Our starting design is a 71-residue helical minibinder, set against the transcription elongation factor GreA from Mycoplasmatota.

The target sequence: MEEKNKIYLTQETIKKYEEEKWHLINVERPAVILEIKEARQQGDLSENAEYDAAREKQGQIEDRITELENILSNAISIQESHSDKIGLGSVVRILNQSTGKERTFKIVGSFDTDPTQNKISYESPLAKSIIGFSKGDVVEIDAPDKYTTKILSVNDK

The starting binder: SKEERLRKYGEMLLEAIQKHGLKEFKEVYVPAFPKKEQVEYLKYLKENFGEYLTEEEIKEIDRIIEIYENQ

Folding the sequences together gives this model.
């Protein structure tokens, strides 16, 4: 049996990748095929910069299509969580007890990680420190300088 | 690609430290990634954007890298 990597994605990201794949297949690929045909009609392919550039672009397009196909074929959709325990897909609000700052995070897969949008990797120390806990729990965050937080809500409850 | 990912998150971490300061950088932005990725992004940040970092920031970045490479 062949081992496969699971890729956890939001539905939004799955839709974005499907749209990107569609655009590459139906717009970019036909365009670069035409560019190659037109460059070949110039005659001398050994010194044809247009032909070389078009071939490189074609390779990039085909590589990205293959990458997207692999991502989508291994994708597992992160469903909205209704659990009162923190896990993958949870939206969690926490209070940093030393600063009084509140923050809200969504626990996502590696492809969706973006701390500037409050999306943290489920494999990260920040997520791992809070997974399995519930509203009211006080936990220590495994950051480079450790600190404590209180869990204020899980999935808006 | 790997180089594009390193540049993306290395640049994001540079912006985070400049806009939010070293404390928030360490509490929120760095630990949002798996530890192996943190090391990769921090090395990229230092190697490619070290000119934009203070001596204190570089020292802390080196400390974090050493912590996680020894685990």
């Amino acid at each position: 049996m062949e081992e496969k990597n699971k890729i956890y994605l939001t539905q939004e990201t799955i839709k974005k990748y499907e749209e990107e794949k569609w655009h590459l297949i139906n717009v970019e690929r036909p365009a670069v095929i035409l560019e190659i045909k037109e460059a070949r009609q110039q005659g001398d392919l050994s010194e044809n910069a247009e032909y070389d550039a078009a071939r490189e672009k074609q390779g990039q397009i085909e590589d990205r299509i293959t990458e997207l196909e692999n991502i989508l074929s291994n994708a597992i959709s992160i469903q909205e969580s209704h659990s009162d325990k923190i896990g993958l897909g949870s939206v969690v609000r926490i209070l940093n007890q030393s600063t009084g700052k509140e923050r809200t995070f969504k626990i996502v897969g590696s492809f969706d990680t973006d701390p500037t949008q409050n999306k943290i990797s489920y494999e990260s120390p920040l997520a791992k420190s809070i997974i399995g806990f519930s509203k009211g729990d006080v936990v220590e965050i495994d950051a480079p300088d450790k600190y404590t937080t209180k869990i204020l809500s899980v999935n808006d409850k | 690609s790997k180089e594009e990912r390193l540049r993306k998150y290395g640049e994001m971490l540079l912006e985070a430290i400049q806009k939010h300061g070293l404390k928030e950088f360490k509490e929120v932005y760095v630990p949002a990634f798996p530890k192996k990725e943190q090391v990769e992004y921090l090395k990229y940040l230092k190697e490619n954007f070290g000119e934009y970092l203070t001596e204190e920031e570089i020292k802390e970045i080196d400390r974090i890298i050493e912590i996680y490479e020894n685990q």

Every structure here is predicted, and every statement about binding is computed from those structures rather than measured.

The binder's second helix and the loop after it form the middle of the interface, lying across target R103, P115, I120 and S121. On one side, the first helix brings Y9 and M12 to the target loop running from T113 to T116. On the other, binder I64 rests on target P144, while binder K26, K35 and R63 form salt bridges with the nearby target aspartates D142 and D145.

The first trial is A32T. Binder A32, at the end of the second helix, sits against target P115 and I120 and shares a backbone hydrogen bond with target S121. Predicted binding is improved, and this becomes the working design. Threonine keeps the packing but loses that hydrogen bond, while binder V28 gains a backbone hydrogen bond to target R103 and binder V30 meets target P144. The benefit may come from this resettling of the helix.

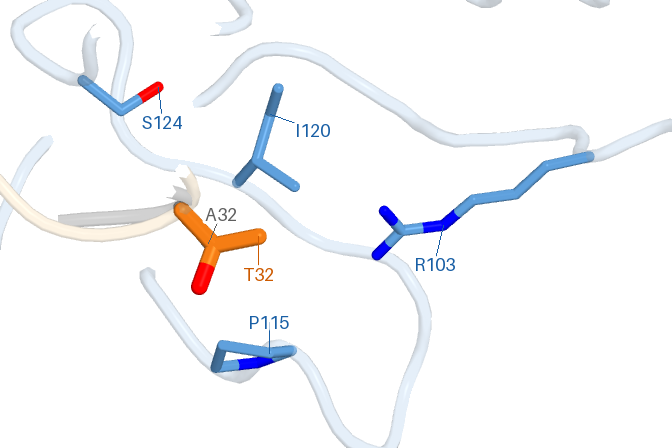
A32T near target R103, P115, I120 and S124, with the old side chain gray, the new one orange and target residues blue. These views use one predicted model apiece and draw its polar contacts as dashes; a bond that most other predictions lack is treated as absent in the text.

Next is Y68V, in the fourth helix, where the tyrosine only grazes target P125 and P144. Predicted affinity falls sharply. Valine makes no lasting contact, and binder V30 and P31 lose their packing on those same prolines. The large ring may support this part of the interface more than its light contact suggests.

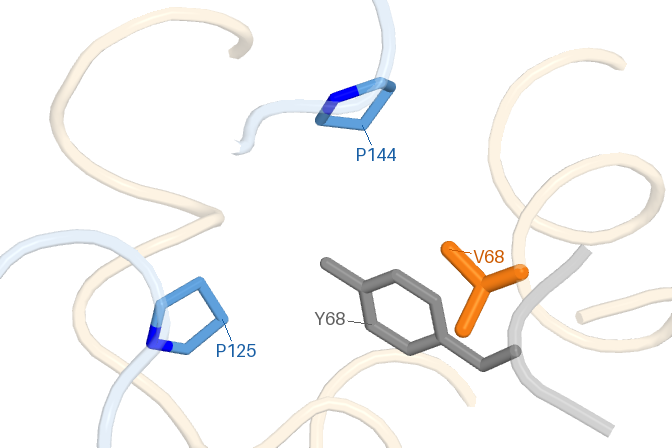
Y68V with target P125 and P144.

Y68M replaces the same lightly touching ring with a long, flexible side chain. This variant is expected to be a much weaker binder. It cannot be placed on the target reliably, so contacts offer no explanation, but the two substitutions suggest that hydrophobic character alone is insufficient here.

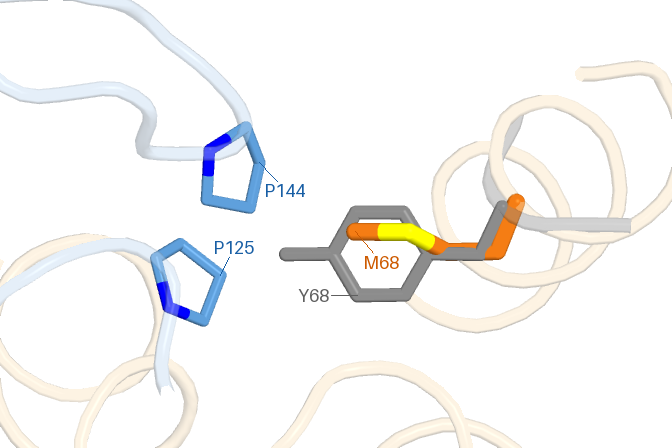
Y68M laid onto the earlier design's pose, with target P125 and P144.

V30I adds a carbon to a second-helix valine that rests on target P144. The calculation strongly disfavors it. No dependable binding arrangement emerges, so crowding by the larger side chain is only a guess.

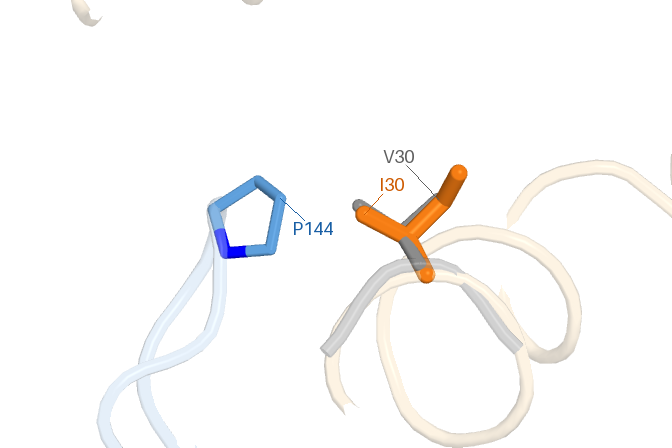
V30I beside target P144.

In the same helix we come to E27Y. The glutamate hydrogen-bonds to target N96 and S98, and meets target Y147 through both packing and a backbone hydrogen bond. Predicted binding is greatly reduced. The variant's placement is uncertain, though a bulky ring would plausibly struggle to replace a carboxylate among these polar partners.

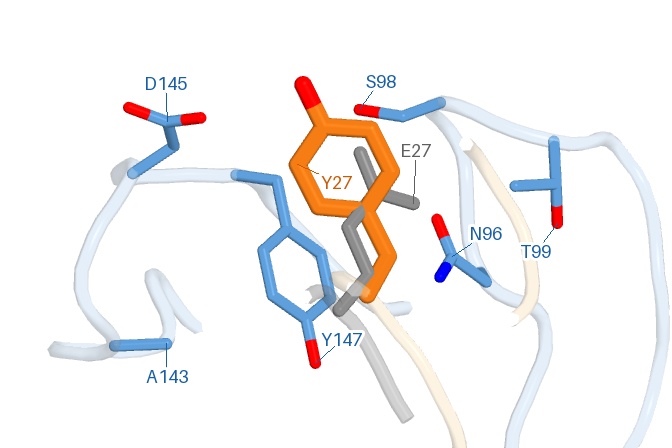
E27Y among target N96, S98, T99 and Y147.

F33I alters the loop after that helix, where phenylalanine lies against target T113 and P115. The substitution is predicted to weaken binding substantially. Isoleucine leaves that patch and merely brushes target S124 and P125, and the first helix's contacts rearrange. Aromatic rings stack well on proline, and a branched side chain probably cannot supply the same flat face.

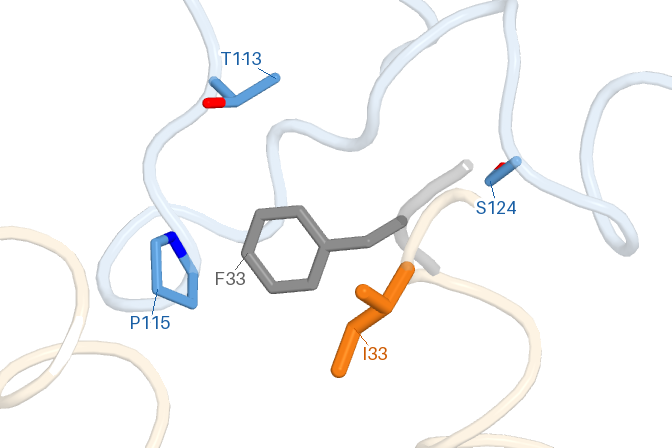
F33I with target T113, P115 and S124.

Now consider P31A, late in the second helix. The proline contacts target P125 and A143, and its backbone hydrogen-bonds to that of target L126. Predicted affinity rises, so the working design now carries P31A/A32T. Alanine only skims target S124 and L126. Binder Y68 settles onto target P144, but binder V28 loses its bond to target R103, and binder K35 its salt bridge to target D142. These contacts do not readily explain the gain. Alanine may let the helix adopt a more comfortable shape, since it restores the backbone NH that proline lacks.

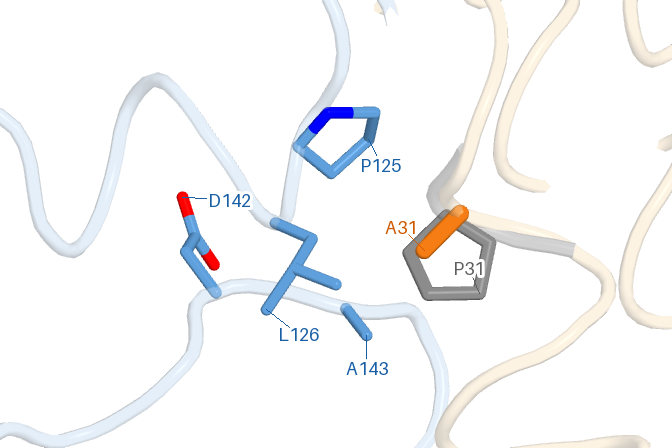
P31A near target P125, L126, D142 and A143.

F33T puts a small polar residue in place of the ring covering target T113 and P115. We get a steep fall in predicted affinity. Like isoleucine, threonine has only glancing contact with target S124 and P125, and binder T32 also comes off target P115. Both replacements point to a need for the ring's broad surface.

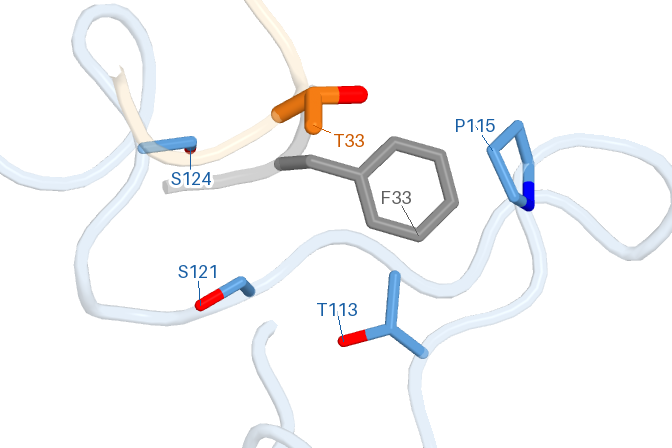
F33T with target T113, P115, S121 and S124.

With K26I, the second helix exchanges a lysine paired with target D145 for a hydrophobic residue. This is strongly disfavored by the calculation. Isoleucine finds no stable partner, and binder M12 loses contact with target P115. The likely cost is the missing positive charge beside an acidic target loop.

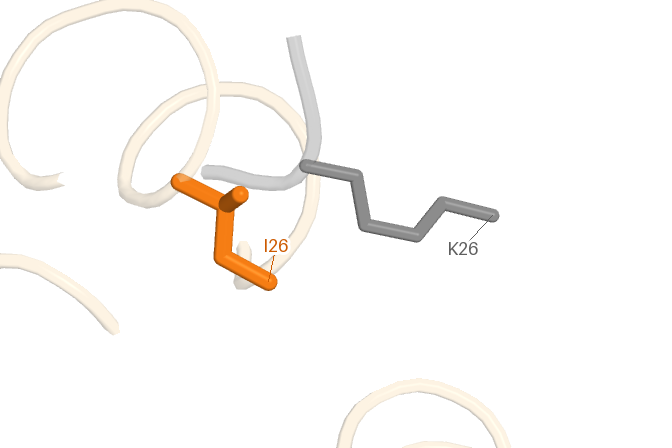
K26I with the old binder laid onto the new pose and no target residue close enough to draw.

T32A restores the original alanine. In the working design, T32 lies against target P115 and I120 and has regained the backbone hydrogen bond to target S121. The variant is expected to be a stronger binder, and it becomes the working design, retaining only P31A. Alanine makes the same contacts, so they do not explain the difference. Threonine is favored beside P31 and alanine beside A31, which suggests that these neighbors jointly determine how the helix end fits.

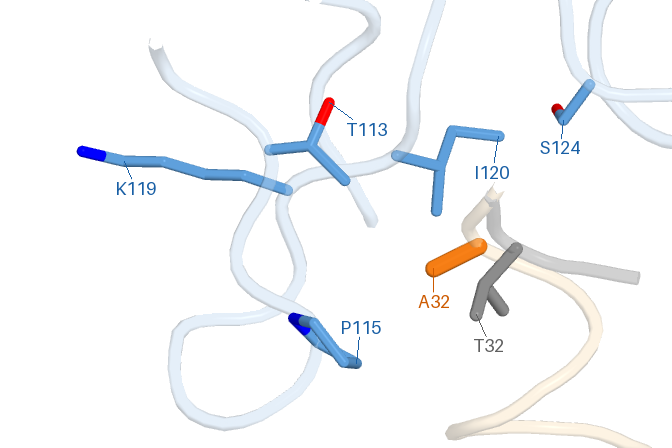
T32A near target T113, P115, I120 and S124.

The next trial, Y29Q, changes a second-helix tyrosine that leans on target P115 and T116. Predicted binding is markedly reduced. Glutamine still reaches P115 but not T116, and binder M12 shifts from both onto target D114. New salt bridges from binder E24 to target K101 and R103 apparently cannot compensate. The ring may organize the packing around this target loop.

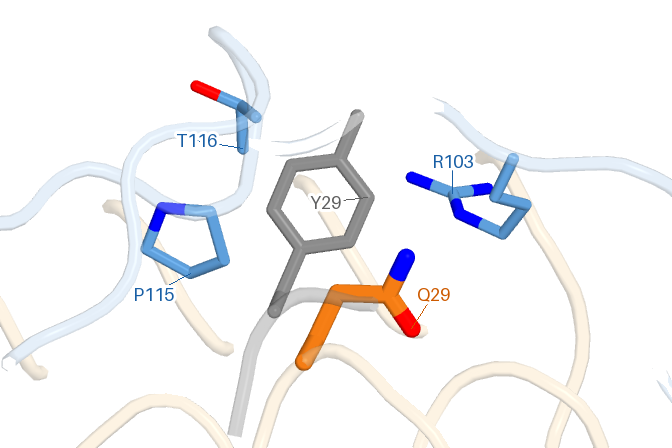
Y29Q with target R103, P115 and T116.

P34R replaces the binder loop proline that touches target S121 and E123. Predicted binding is essentially unchanged, and the proline stays. Arginine forms a salt bridge with target E123 but gives up the packing on S121, so gain and loss may cancel.

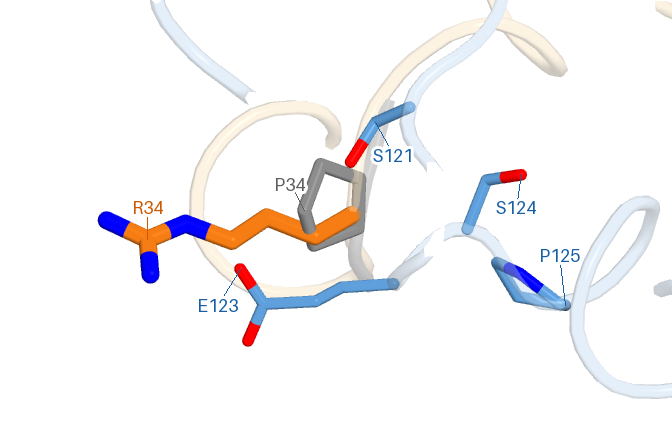
P34R beside target S121, E123, S124 and P125.

S1K changes the binder's first residue, which has no consistent contact with the target. Predicted affinity holds about level, and serine is retained. Lysine just reaches the target's E67, probably too loosely to matter.

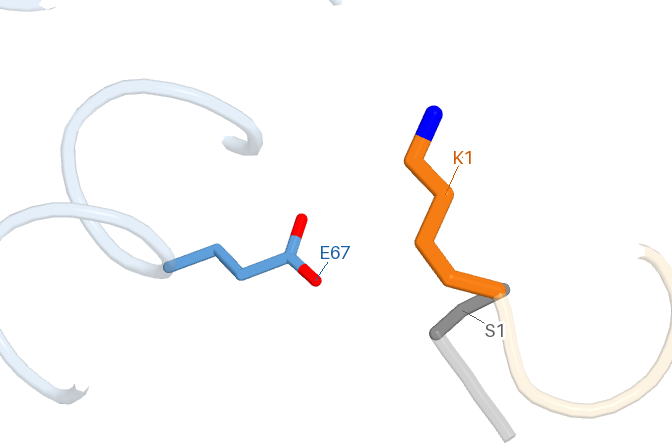
S1K with target E67.

Back in the second helix, V28M lengthens a side chain that sits against target R103. It is predicted to weaken binding. Methionine keeps that contact and extends to target N118 and I120, and new salt bridges form nearby, but binder E27 loses its backbone hydrogen bond to target R103. The added bulk may disturb a close fit that is worth more than the extra contacts.

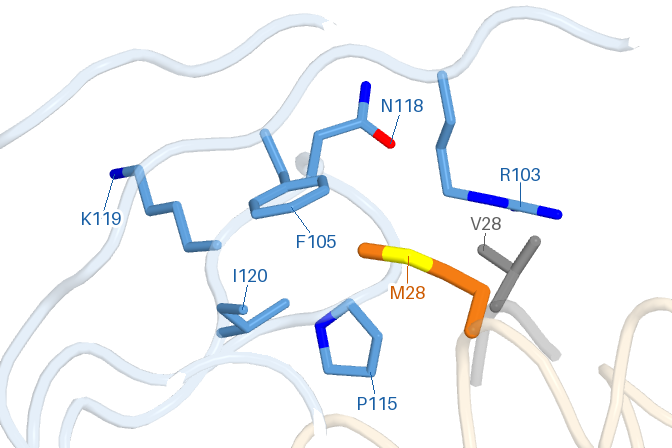
V28M among target R103, F105, N118 and I120.

M12W brings a large ring to the first helix, where methionine covers target P115 and T116. Predicted affinity drops a long way. Tryptophan touches the same residues, but binder Y9 loses its hydrogen bond to the backbone of target T113. Perhaps the rigid ring holds the helix out of position where methionine can adapt.

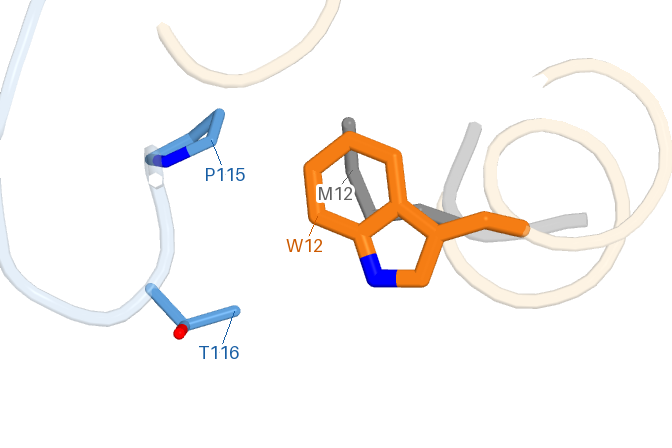
M12W against target P115 and T116.

In the third helix, Q38E puts a negative charge on a residue that lightly touches target P125. The result is expected to be a far weaker binder. Glutamate has no persistent contact, and the bond from binder E27 to target R103 disappears, although binder A31 gains one to target S124. Repulsion from acidic target residues such as E123 and D142 is plausible, but the contacts do not establish it.

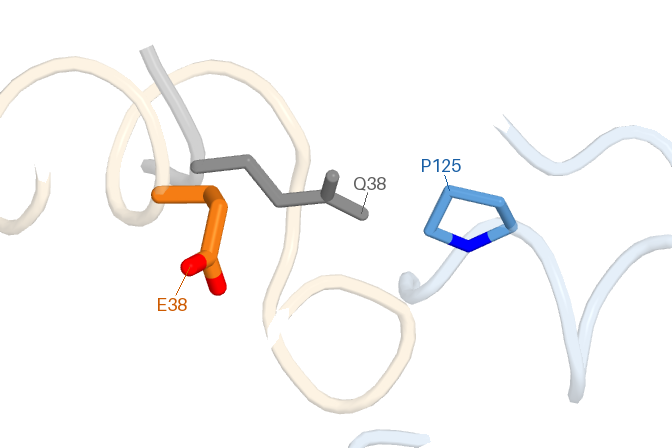
Q38E near target P125.

I67L moves the branch point of a fourth-helix side chain resting on target P144. The calculation shows no real preference, so isoleucine stays. Leucine covers the same proline, suggesting that either shape serves.

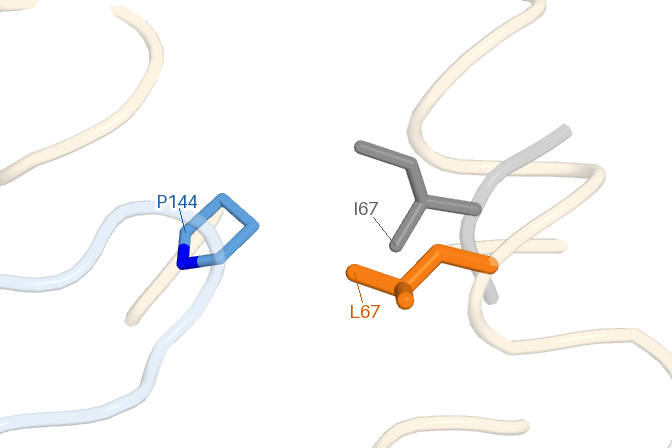
I67L beside target P144.

V28I enlarges the valine against target R103 by a single carbon. Predicted binding is reduced. Isoleucine also reaches target F105, and the backbone of binder E27 now bonds to target Y147 instead of R103. Both larger residues at this position lose that R103 bond, which supports the inference that valine is the better fit.

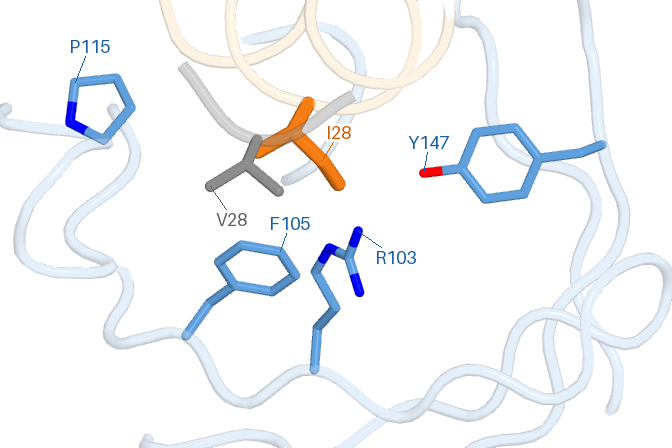
V28I with target R103, F105, P115 and Y147.

I64L changes another fourth-helix isoleucine lying on target P144. Predicted affinity stays about the same, and the substitution is not kept. Leucine preserves the contact, so this position also seems tolerant of either branching pattern.

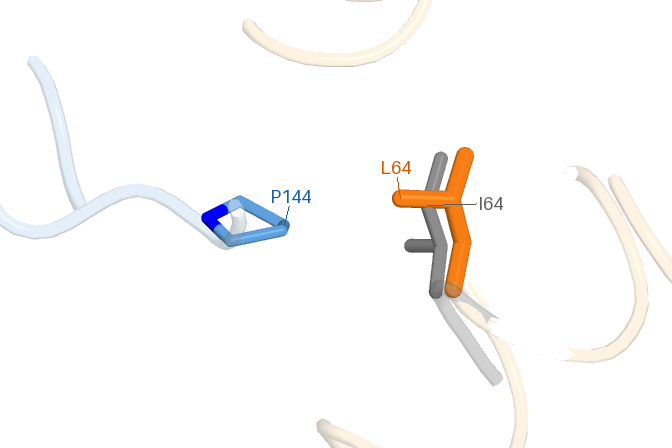
I64L beside target P144.

The best design overall is therefore the starting binder with P31A alone. It is expected to be a much stronger binder than the start, and its interface is predicted with confidence.

Its sequence: SKEERLRKYGEMLLEAIQKHGLKEFKEVYVAAFPKKEQVEYLKYLKENFGEYLTEEEIKEIDRIIEIYENQ

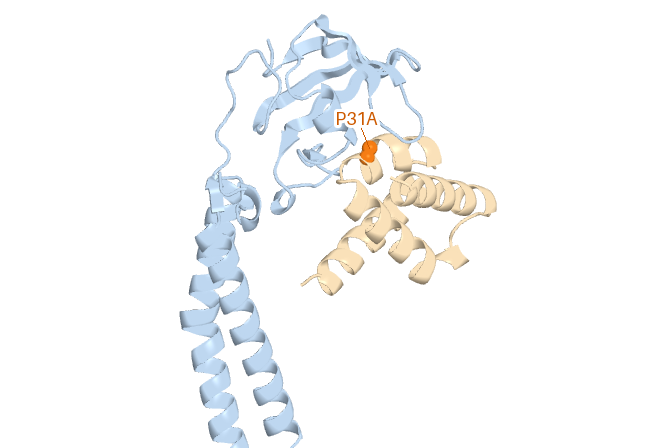
The final complex, with the target pale blue, the binder pale orange and the P31A side chain as orange spheres.

So what does this target want from a binder? Around target T113, P115 and T116, the predictions favor aromatic rings at binder positions 29 and 33, a flexible methionine at 12, and a hydrogen bond from binder Y9. In the center, they favor compact side chains: alanine at binder 31, alanine at 32 with its backbone paired to target S121, and valine at 28 against target R103, with glutamate kept at 27. Around target P144, they favor tyrosine at binder 68 and accept isoleucine or leucine at 64 and 67. The flanking target aspartates pair with binder K26, K35 and R63, though only K26 is tested.

The calculations argue against trading away those aromatic rings, adding bulk at binder 12, 27, 28 or 30, removing the positive charge at 26, or adding a negative one at 38. On this surface, predicted binding appears to depend more on how well the second helix and its loop are seated than on how many target residues a side chain can reach.